A binder for this site on AF_1994, an uncharacterized protein from Archaeoglobus fulgidus, faces a mixed chemical problem. Aromatic and aliphatic side chains, which favor burial, lie among acidic and other polar groups, which need water or a hydrogen-bond partner. Here the binder is a nanobody, with variable loops CDR1, CDR2 and CDR3.

Target sequence: SVTVGHTTVYYTNVPDAKAEVLAGYLQEEFGFTSDTDILLSMSGNEYEVRIPSSYSSPSEVEESFKVYFALLASRVSEEVFFGSPVKLVLVTHQNDELFAVKNQYSFEKAGRVFVYFKGVDREQAFNLANYLESLVGENYDWDVIFEQSEGVYHVVPFVGINDASELTPEMENSYQSMATELEDVLGGDVVVHLVNFEGYEVAAFEG

Starting nanobody: QGQLVESGGGLVQPGGSLRLSCADAGSTFSSYWMAWYRQAPGKERELVARITSGDSTNYADFVKGRFTISRDNAKSTLYLQMNSLKPEDTAMYYCARVRYSGSSFGYDYWGQGTRVTVSA

A model of the two together, with the target as the first chain:
């Protein structure tokens, strides 16, 4: 096993160095203050990471956490395992499976703006991340999905409002301007979709 | 990386009031929910209140209308107005940026917290 802070990774069929990187990554990500045991294994070409929690049944897991956990799988794949397939499994303290996800996106970042992308070039994802970081600064945590469908770029920032009733004229103006500017940045038609932390769309802005 | 700094704690009699503050040294366009947590001696850390960037709020059941969470985005500051304090409210109080709601994971904790003591 390997320990970083309060995170201990027990592993089989995985190099020591990758287990150590995973321990450090999860310690930083979750900030565990109690000793936490992570199980890491590889079967075929897929890494499986089992992460314990205080949940006792699947119905206790919030929708917002499921969204977060799915995004985390993509970050772990890219940051720890160089893009390899990853399955994250949320478990009880007794190692009973509650929820599992596999990485769905590639990942780029600028500062703490995190861009999860599919069907677009990594350079475009990097340009998007840099543009967004220029708006909010290097210490602003922002998750953004970025993909292309039917010739249109879809930029999907996660936002801290629950629904459209919380939108202000200032936010509408800002995101409309963003949608318009992104057409130049990305070189095509853009729609910006604001989603809440449960993954529900609250507004959309066409460039 | 921004740092959250809590203040405003202290010693107060039952029925009294305190206003906690949390200064966020980070800036600006927030996509995060903010929250207050507390931890009493020998107990697990628990959510007290949560607020979205659009000022929608959620409170733990034990609050029962006694506390009010608010934020001032211009000052990057989070507040907790605590009224009708009871001895069982004695705890360390922490503010956090909440990446995703309600989980046992994903909370960022900054600073050392601020102590609230309610004694008869």
């Amino acid at each position: 096993s390997v320990t970083v802070g309060h995170t201990t990774v027990y592993y089989t069929n995985v190099p020591d160095a990758k287990a150590e990187v995973l321990a450090g990554y999860l310690q930083e990500e979750f900030g565990f203050t109690s000793d936490t045991d992570i199980l890491l294994s590889m079967s075929g070409n897929e890494y499986e990471v089992r992460i314990p929690s205080s949940y006792s049944s699947p119905s206790e897991v919030e929708e917002s956490f499921k969204v977060y956990f799915a995004l985390l799988a993509s970050r772990v794949s890219e940051e720890v395992f160089f893009g390899s397939p990853v399955k994250l499994v949320l478990v009880t303290h007794q190692n009973d499976e509650l929820f599992a996800v596999k990485n769905q996106y590639s990942f780029e970042k600028a500062g703490r703006v995190f861009v999860y992308f599919k069907g677009v070039d990594r350079e475009q994802a990097f340009n998007l991340a840099n543009y967004l970081e220029s708006l909010v600064g290097e210490n602003y945590d922002w998750d953004v999905i970025f993909e292309q469908s039917e010739g249109v770029y879809h930029v999907v920032p996660f936002v801290g409002i629950n629904d459209a009733s919380e939108l202000t004229p200032e936010m509408e103006n800002s995101y409309q301007s963003m949608a318009t500017e992104l057409e130049d940045v990305l070189g095509g038609d853009v729609v910006v979709h604001l989603v809440n932390f449960e993954g529900y769309e609250v507004a959309a802005f066409e460039g | 990386q921004g740092q959250l700094v809590e203040s405003g704690g202290g010693l107060v009699q039952p029925g009294g009031s305190l206003r906690l503050s949390c200064a966020d040294a980070g800036s600006t366009f927030s996509s995060y929910w903010m929250a207050w947590y507390r931890q009493a001696p020998g107990k697990e850390r628990e959510l007290v209140a949560r607020i979205t960037s659009g000022d929608s709020t959620n409170y733990a059941d034990f609050v029962k209308g006694r506390f009010t969470i608010s934020r001032d985005n211009a000052k990057s500051t989070l507040y907790l107005q605590m009224n009708s304090l009871k001895p069982e409210d004695t705890a360390m109080y922490y503010c956090a940026r909440v990446r995703y709601s309600g989980s046992s994971f994903g909370y960022d904790y900054w600073g050392q917290g601020t102590r609230v003591t309610v004694s008869a």

All structures and binding effects described here are computed, not measured. Residues are numbered sequentially along each chain, without an antibody numbering scheme. Each design mutates the parent sequence, meaning the best nanobody so far. The first parent is the starting nanobody, which the model cannot place reliably on the target.

## Design 1

Q: What do T28I and W33Y, both in the binder's CDR1, do?

A: By the model, the nanobody is just as unlikely to bind as before. A more hydrophobic residue at 28 and a smaller aromatic at 33 leave it without a dependable pose, so there are no contacts to interpret. Neither mutation is kept.

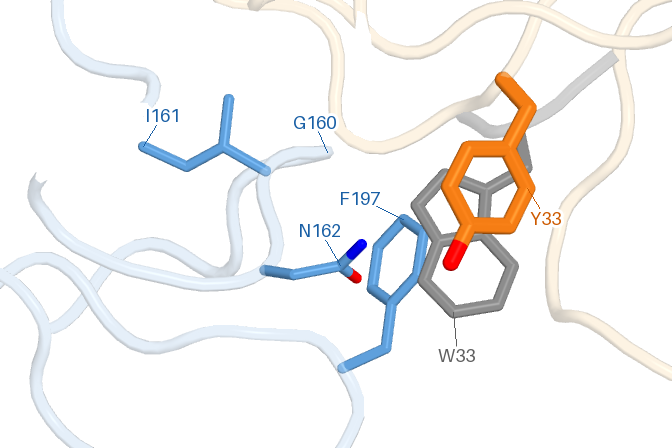
W33Y beside target G160, I161, N162 and F197, with the old side chain gray, the new one orange and target residues blue. In every panel, a dashed line is a polar contact in that particular model; some don't hold up in repeat predictions, and the text doesn't count them.

## Design 2

Q: What if W33Y comes with S101P and S104R in CDR3?

A: The predicted chance of binding stays equally poor. Proline restricts the backbone and arginine adds positive charge, but the model still finds no convincing placement. The parent sequence is unchanged.

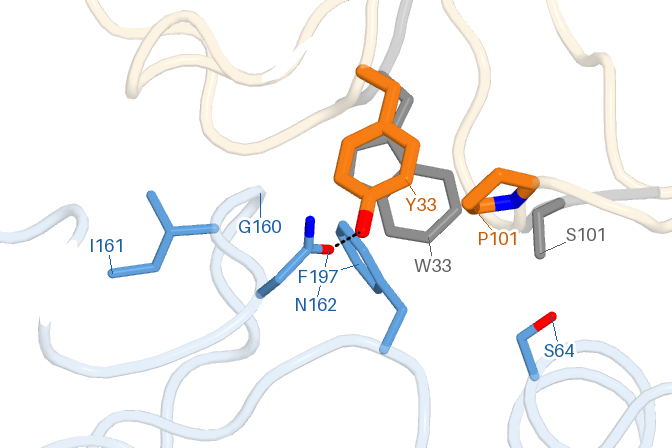
W33Y and S101P with target S64, G160, N162 and F197.

## Design 3

Q: How does W33Y fare alongside T28P and the CDR3 mutation Y107T?

A: This design is far more likely to bind, by the model, and becomes the parent sequence. A defined interface appears: binder P28 rests against target E170, while binder Y33 packs against target G160 and F197 and hydrogen-bonds to N162. Tyrosine suits such a spot, offering both a flat ring and a hydroxyl. Binder T107 only grazes target E29. This comparison alone cannot divide the credit among the mutations.

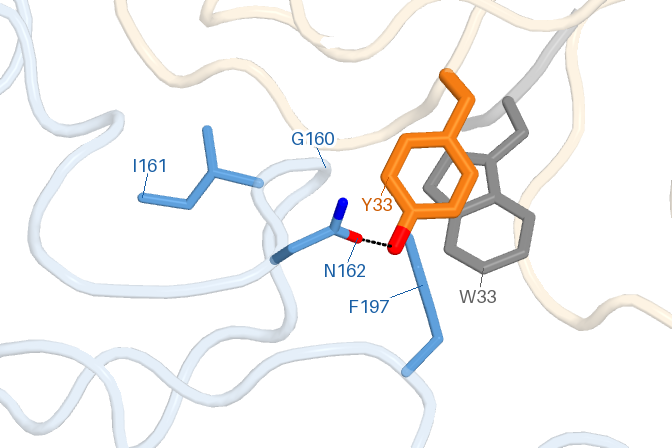
W33Y among target G160, I161, N162 and F197.

## Design 4

Q: What follows from reversing two mutations, with P28T and T107Y, and adding F105Y in CDR3?

A: The result is expected to be a much weaker binder and is dropped. Binder residue 28 trades packing on target E170 for a hydrogen bond to S174, and binder Y107 now lies against target F30 and Y68. Binder F105 packs against target F30, S53 and F65; as tyrosine it loses F65, gains F32 and P52, and hydrogen-bonds to the backbone of P52 and S53. These plausible-looking contacts do not explain the decline.

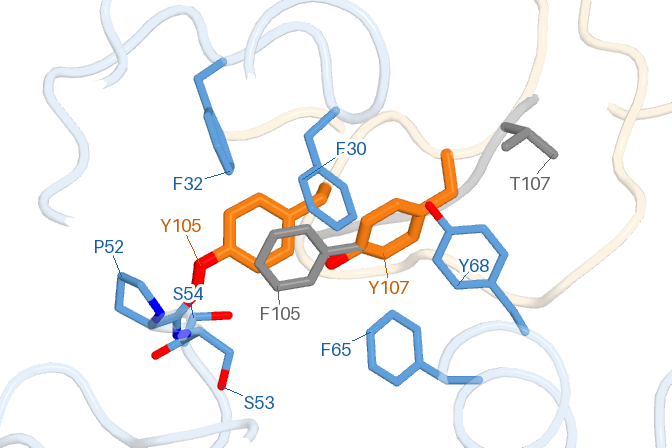
F105Y and T107Y with target F30, F32, P52, S53, F65 and Y68.

## Design 5

Q: And if P28T and T107Y are combined with S101P?

A: Binding becomes much less likely, by the model, so the parent sequence stays. The nanobody no longer docks reliably. Parent contacts such as the hydrogen bond from binder S101's backbone to target S64 therefore have nothing to be compared with.

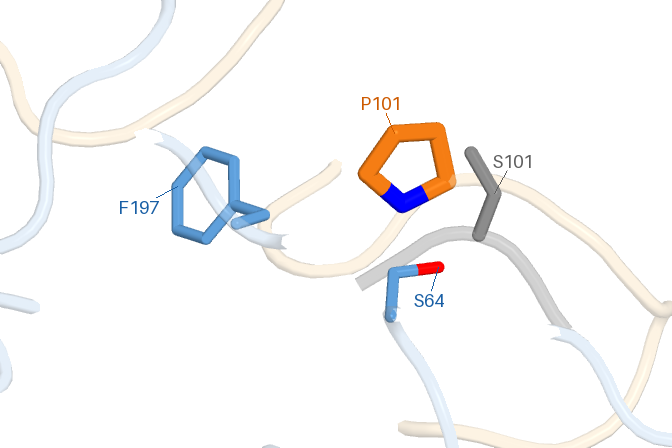
S101P near target S64 and F197.

## Design 6

Q: What is the effect of P28T with S104R and the CDR1 mutation S31N?

A: Together they are expected to hurt greatly, and none is kept. No trustworthy pose remains. In the parent, binder S104 has no lasting contact, but binder S31 nestles against target Y140 and W142 and hydrogen-bonds to Y140 and the backbone of D141. The larger asparagine may not fit there, although it is not tested alone.

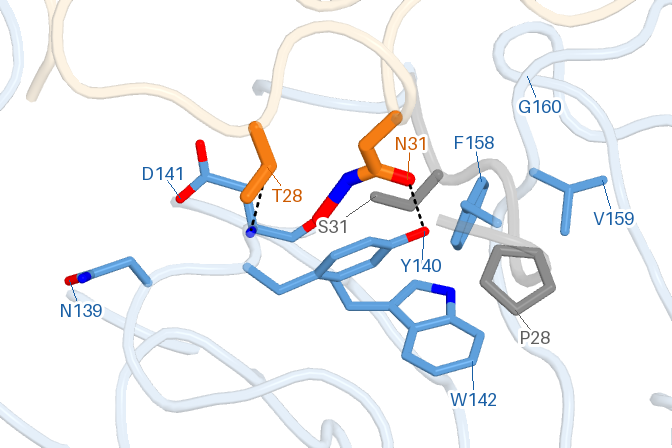
S31N and P28T, with target residues including Y140, D141 and W142.

## Design 7

Q: What happens when Y32F removes a CDR1 hydroxyl, together with P28T and T107Y?

A: The combination is expected to reduce affinity sharply and is discarded. Binder F32 still packs against target Y140, but the pose shifts. Binder T28 merely brushes target S174, and binder Y107 finds no stable partner. Binder S27 loses its hydrogen bond to target Y140, and binder Y100 leaves target V67 and F158. Designs 4, 5 and 7 share both reversions, so either could be at fault.

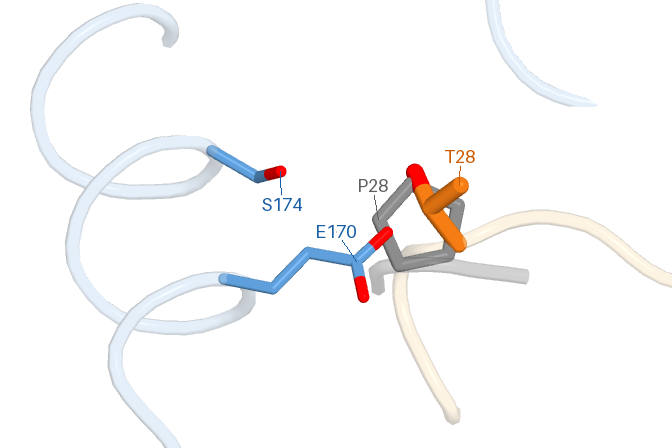
P28T beside target E170 and S174.

## Design 8

Q: How do P28T and S101P behave as a pair?

A: They are expected to enhance affinity slightly, and both enter the parent sequence. Binder T28 keeps the packing on target E170 and adds a hydrogen bond to S174. Binder P101 retains the backbone hydrogen bond to target S64 and also meets F197, an aromatic surface suited to proline's nonpolar ring. Elsewhere, binder F105 reaches target L90, while binder S27 loses its hydrogen bond to target Y140.

This sequence differs from design 5 only at position 107, which isolates a strong predicted preference for threonine over tyrosine. Since T107 has so far made little contact, it may act by shaping CDR3.

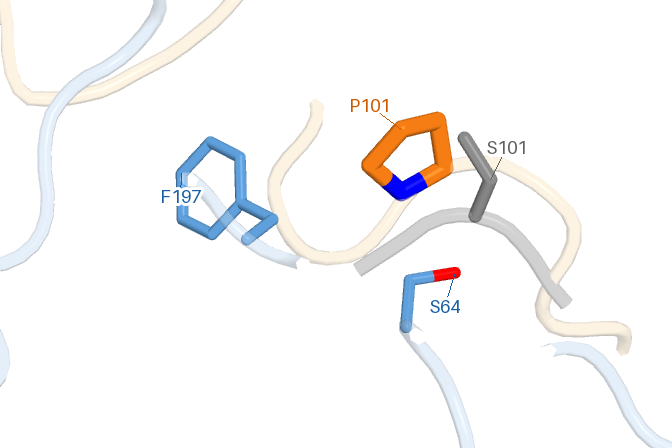
S101P with target S64 and F197.

## Design 9

Q: What comes of S27D in CDR1 and S103G in CDR3?

A: The model makes this nanobody far less likely to bind, and it is set aside. In the parent, binder S27 packs against target Y140 and binder S103 skims target Y55 and E62; the mutant has no reliable placement. Glycine might loosen the loop, or aspartate might be unwelcome near an acidic surface, but no contacts are available to decide.

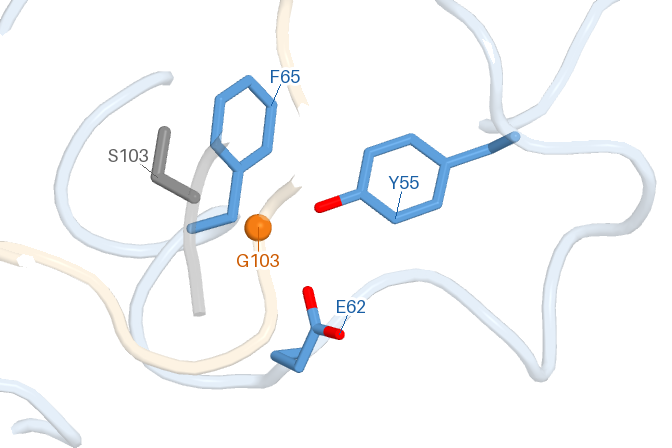
S103G near target Y55, E62 and F65.

## Design 10

Q: What does S104R do by itself?

A: It is expected to reduce affinity, so serine stays. Either side chain makes only glancing contact with target S54 and Y55. The losses lie elsewhere: binder S56 in CDR2 stops hydrogen-bonding to target E166, and binder Y100 leaves target L71. Arginine gains no salt bridge, and its bulk may disturb how the nanobody sits.

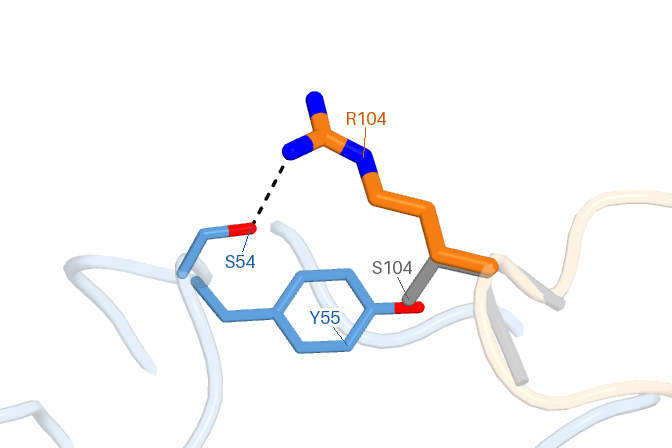
S104R beside target S54 and Y55.

## Design 11

Q: What if S104R is joined by S27D and P101S?

A: A weaker binder is expected, and the parent sequence stands. Binder S101 keeps the backbone bond to target S64 but loses proline's contact with F197, and binder R104 has no steady partner. Binder D27 maintains packing on target Y140 and adds a hydrogen bond to it, so aspartate here does not always abolish the pose.

CDR1 contacts also rearrange. Binder Y32 engages target D141, but binder T28 loses target E170 and S174, and binder S30 loses its backbone bond to target Y140.

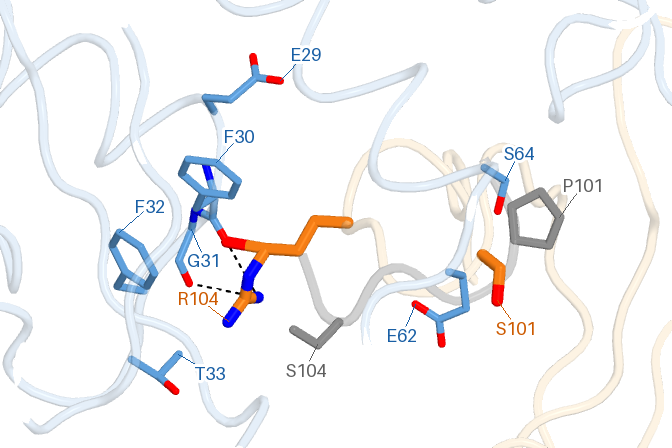
S104R and P101S, with the old binder laid onto the new pose, near target E29, F30, F32, E62 and S64.

## Design 12

Q: How does the model judge T28P, P101R and S104T?

A: This set is expected to hurt and is not carried forward. Binder R101 packs against target E62 and S64 and forms a salt bridge with E62, but gives up the backbone bond to S64 and the contact with F197. Binder P28 loses threonine's hydrogen bond to target S174, and binder T104 only brushes target F30.

Binder S27, F105 and D108 gain contacts with target Y140, Y68 and R112, respectively. However, binder S53 loses a hydrogen bond to the target G160 backbone, and binder Y100 loses target V67 and L71. The gains apparently do not repay these losses.

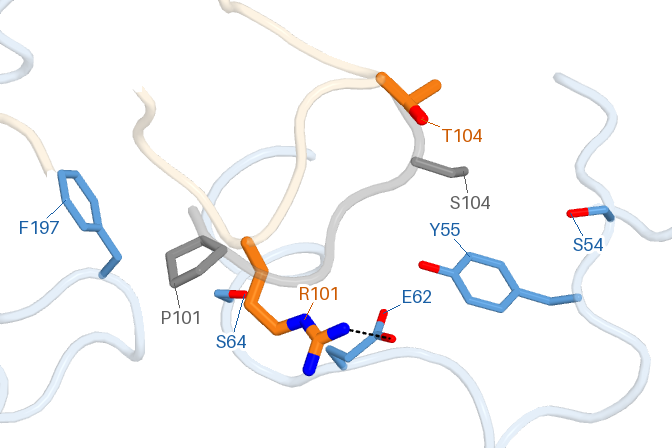
P101R and S104T with target S54, Y55, E62, S64 and F197.

## Design 13

Q: What about T28P with the CDR3 mutations G102S, S103D and G106T?

A: The design is expected to be a slightly stronger binder, and all four mutations are kept. Binder P28 stays against target E170 and replaces the hydrogen bond to S174 with packing. Binder residues 102 and 103 previously just skim target Y55 and E62. Now S102 hydrogen-bonds to target Y55 and packs against F65, while D103 bonds through its backbone to target E62, despite the nearby like charges. Binder T106 lightly touches target E29 and F30, where glycine has no steady contact.

Binder Q1, S104 and F105 also gain contacts with target N139, the S54 backbone and I51, respectively. Replacing glycines may steady the loop, but no single mutation can claim the gain.

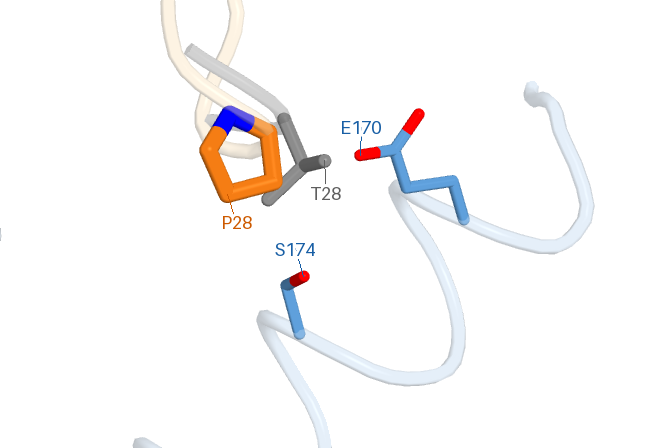
T28P beside target E170 and S174.

## Design 14

Q: What does G26L, at the start of CDR1, change?

A: Predicted binding is about the same, and glycine is retained. Binder G26 grazes target Y140, whereas leucine finds no lasting partner. Binder R99 gains a salt bridge to target D141, perhaps offsetting the loss of binder Q1's packing on target N139 and binder S30's backbone bond to target Y140.

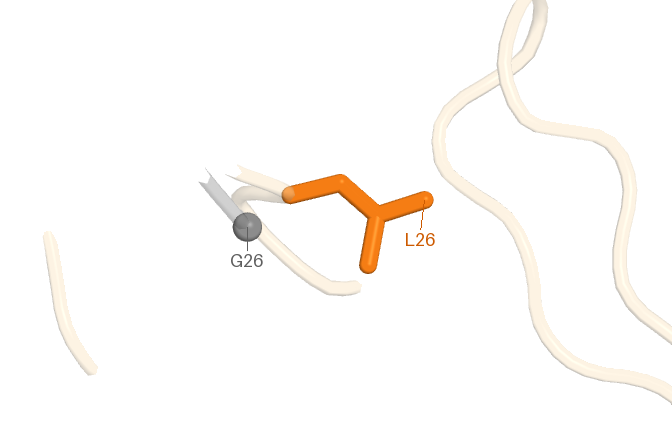
G26L, with no target residue close enough to be drawn.

## What the target wants

The best sequence overall is design 13, which by the model is far more likely to bind than the start and has a confidently predicted interface. It carries T28P, W33Y, S101P, G102S, S103D, G106T and Y107T.

Final nanobody: QGQLVESGGGLVQPGGSLRLSCADAGSPFSSYYMAWYRQAPGKERELVARITSGDSTNYADFVKGRFTISRDNAKSTLYLQMNSLKPEDTAMYYCARVRYPSDSFTTDYWGQGTRVTVSA

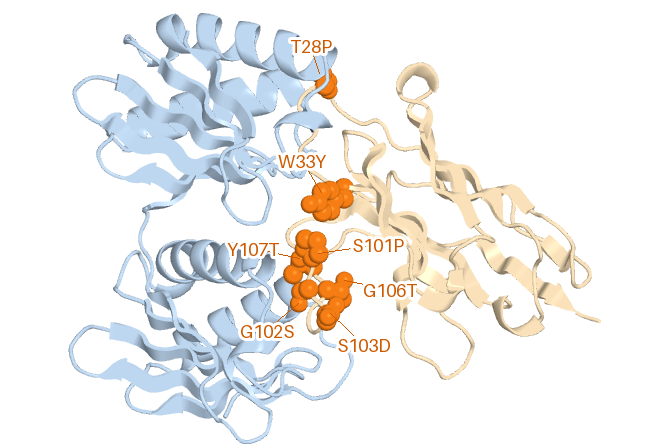
The whole final complex, target pale blue and binder pale orange, with side chains that differ from the start as orange spheres.

The predictions favor aromatic binder residues on the hydrophobic patches. Binder F29 lies against target L135, V136, W142, Y175 and M178; binder Y100 against target V67, Y68, L71, F158 and F197; and binder F105 against target F30, F32, I51, Y55, F65 and L90. F29 and Y100 are never mutated, so their importance is inferred from contacts.

Around them, the favored binder supplies polar partners: a small S31 at target Y140 and D141, Y33 at target N162, T52 and S56 at target E166, S53 at the target G160 backbone, S102 at target Y55, and a positive R99 at target D143. Binder position 28 accepts proline or threonine, and proline at 101 appears in the highest-ranked designs.

The clearest things to avoid, by the model, are tyrosine in place of threonine at 107 and arginine in place of serine at 104. S27D, S31N, Y32F, P101R, S103G and F105Y also warrant caution, although each appears only in combination with other mutations.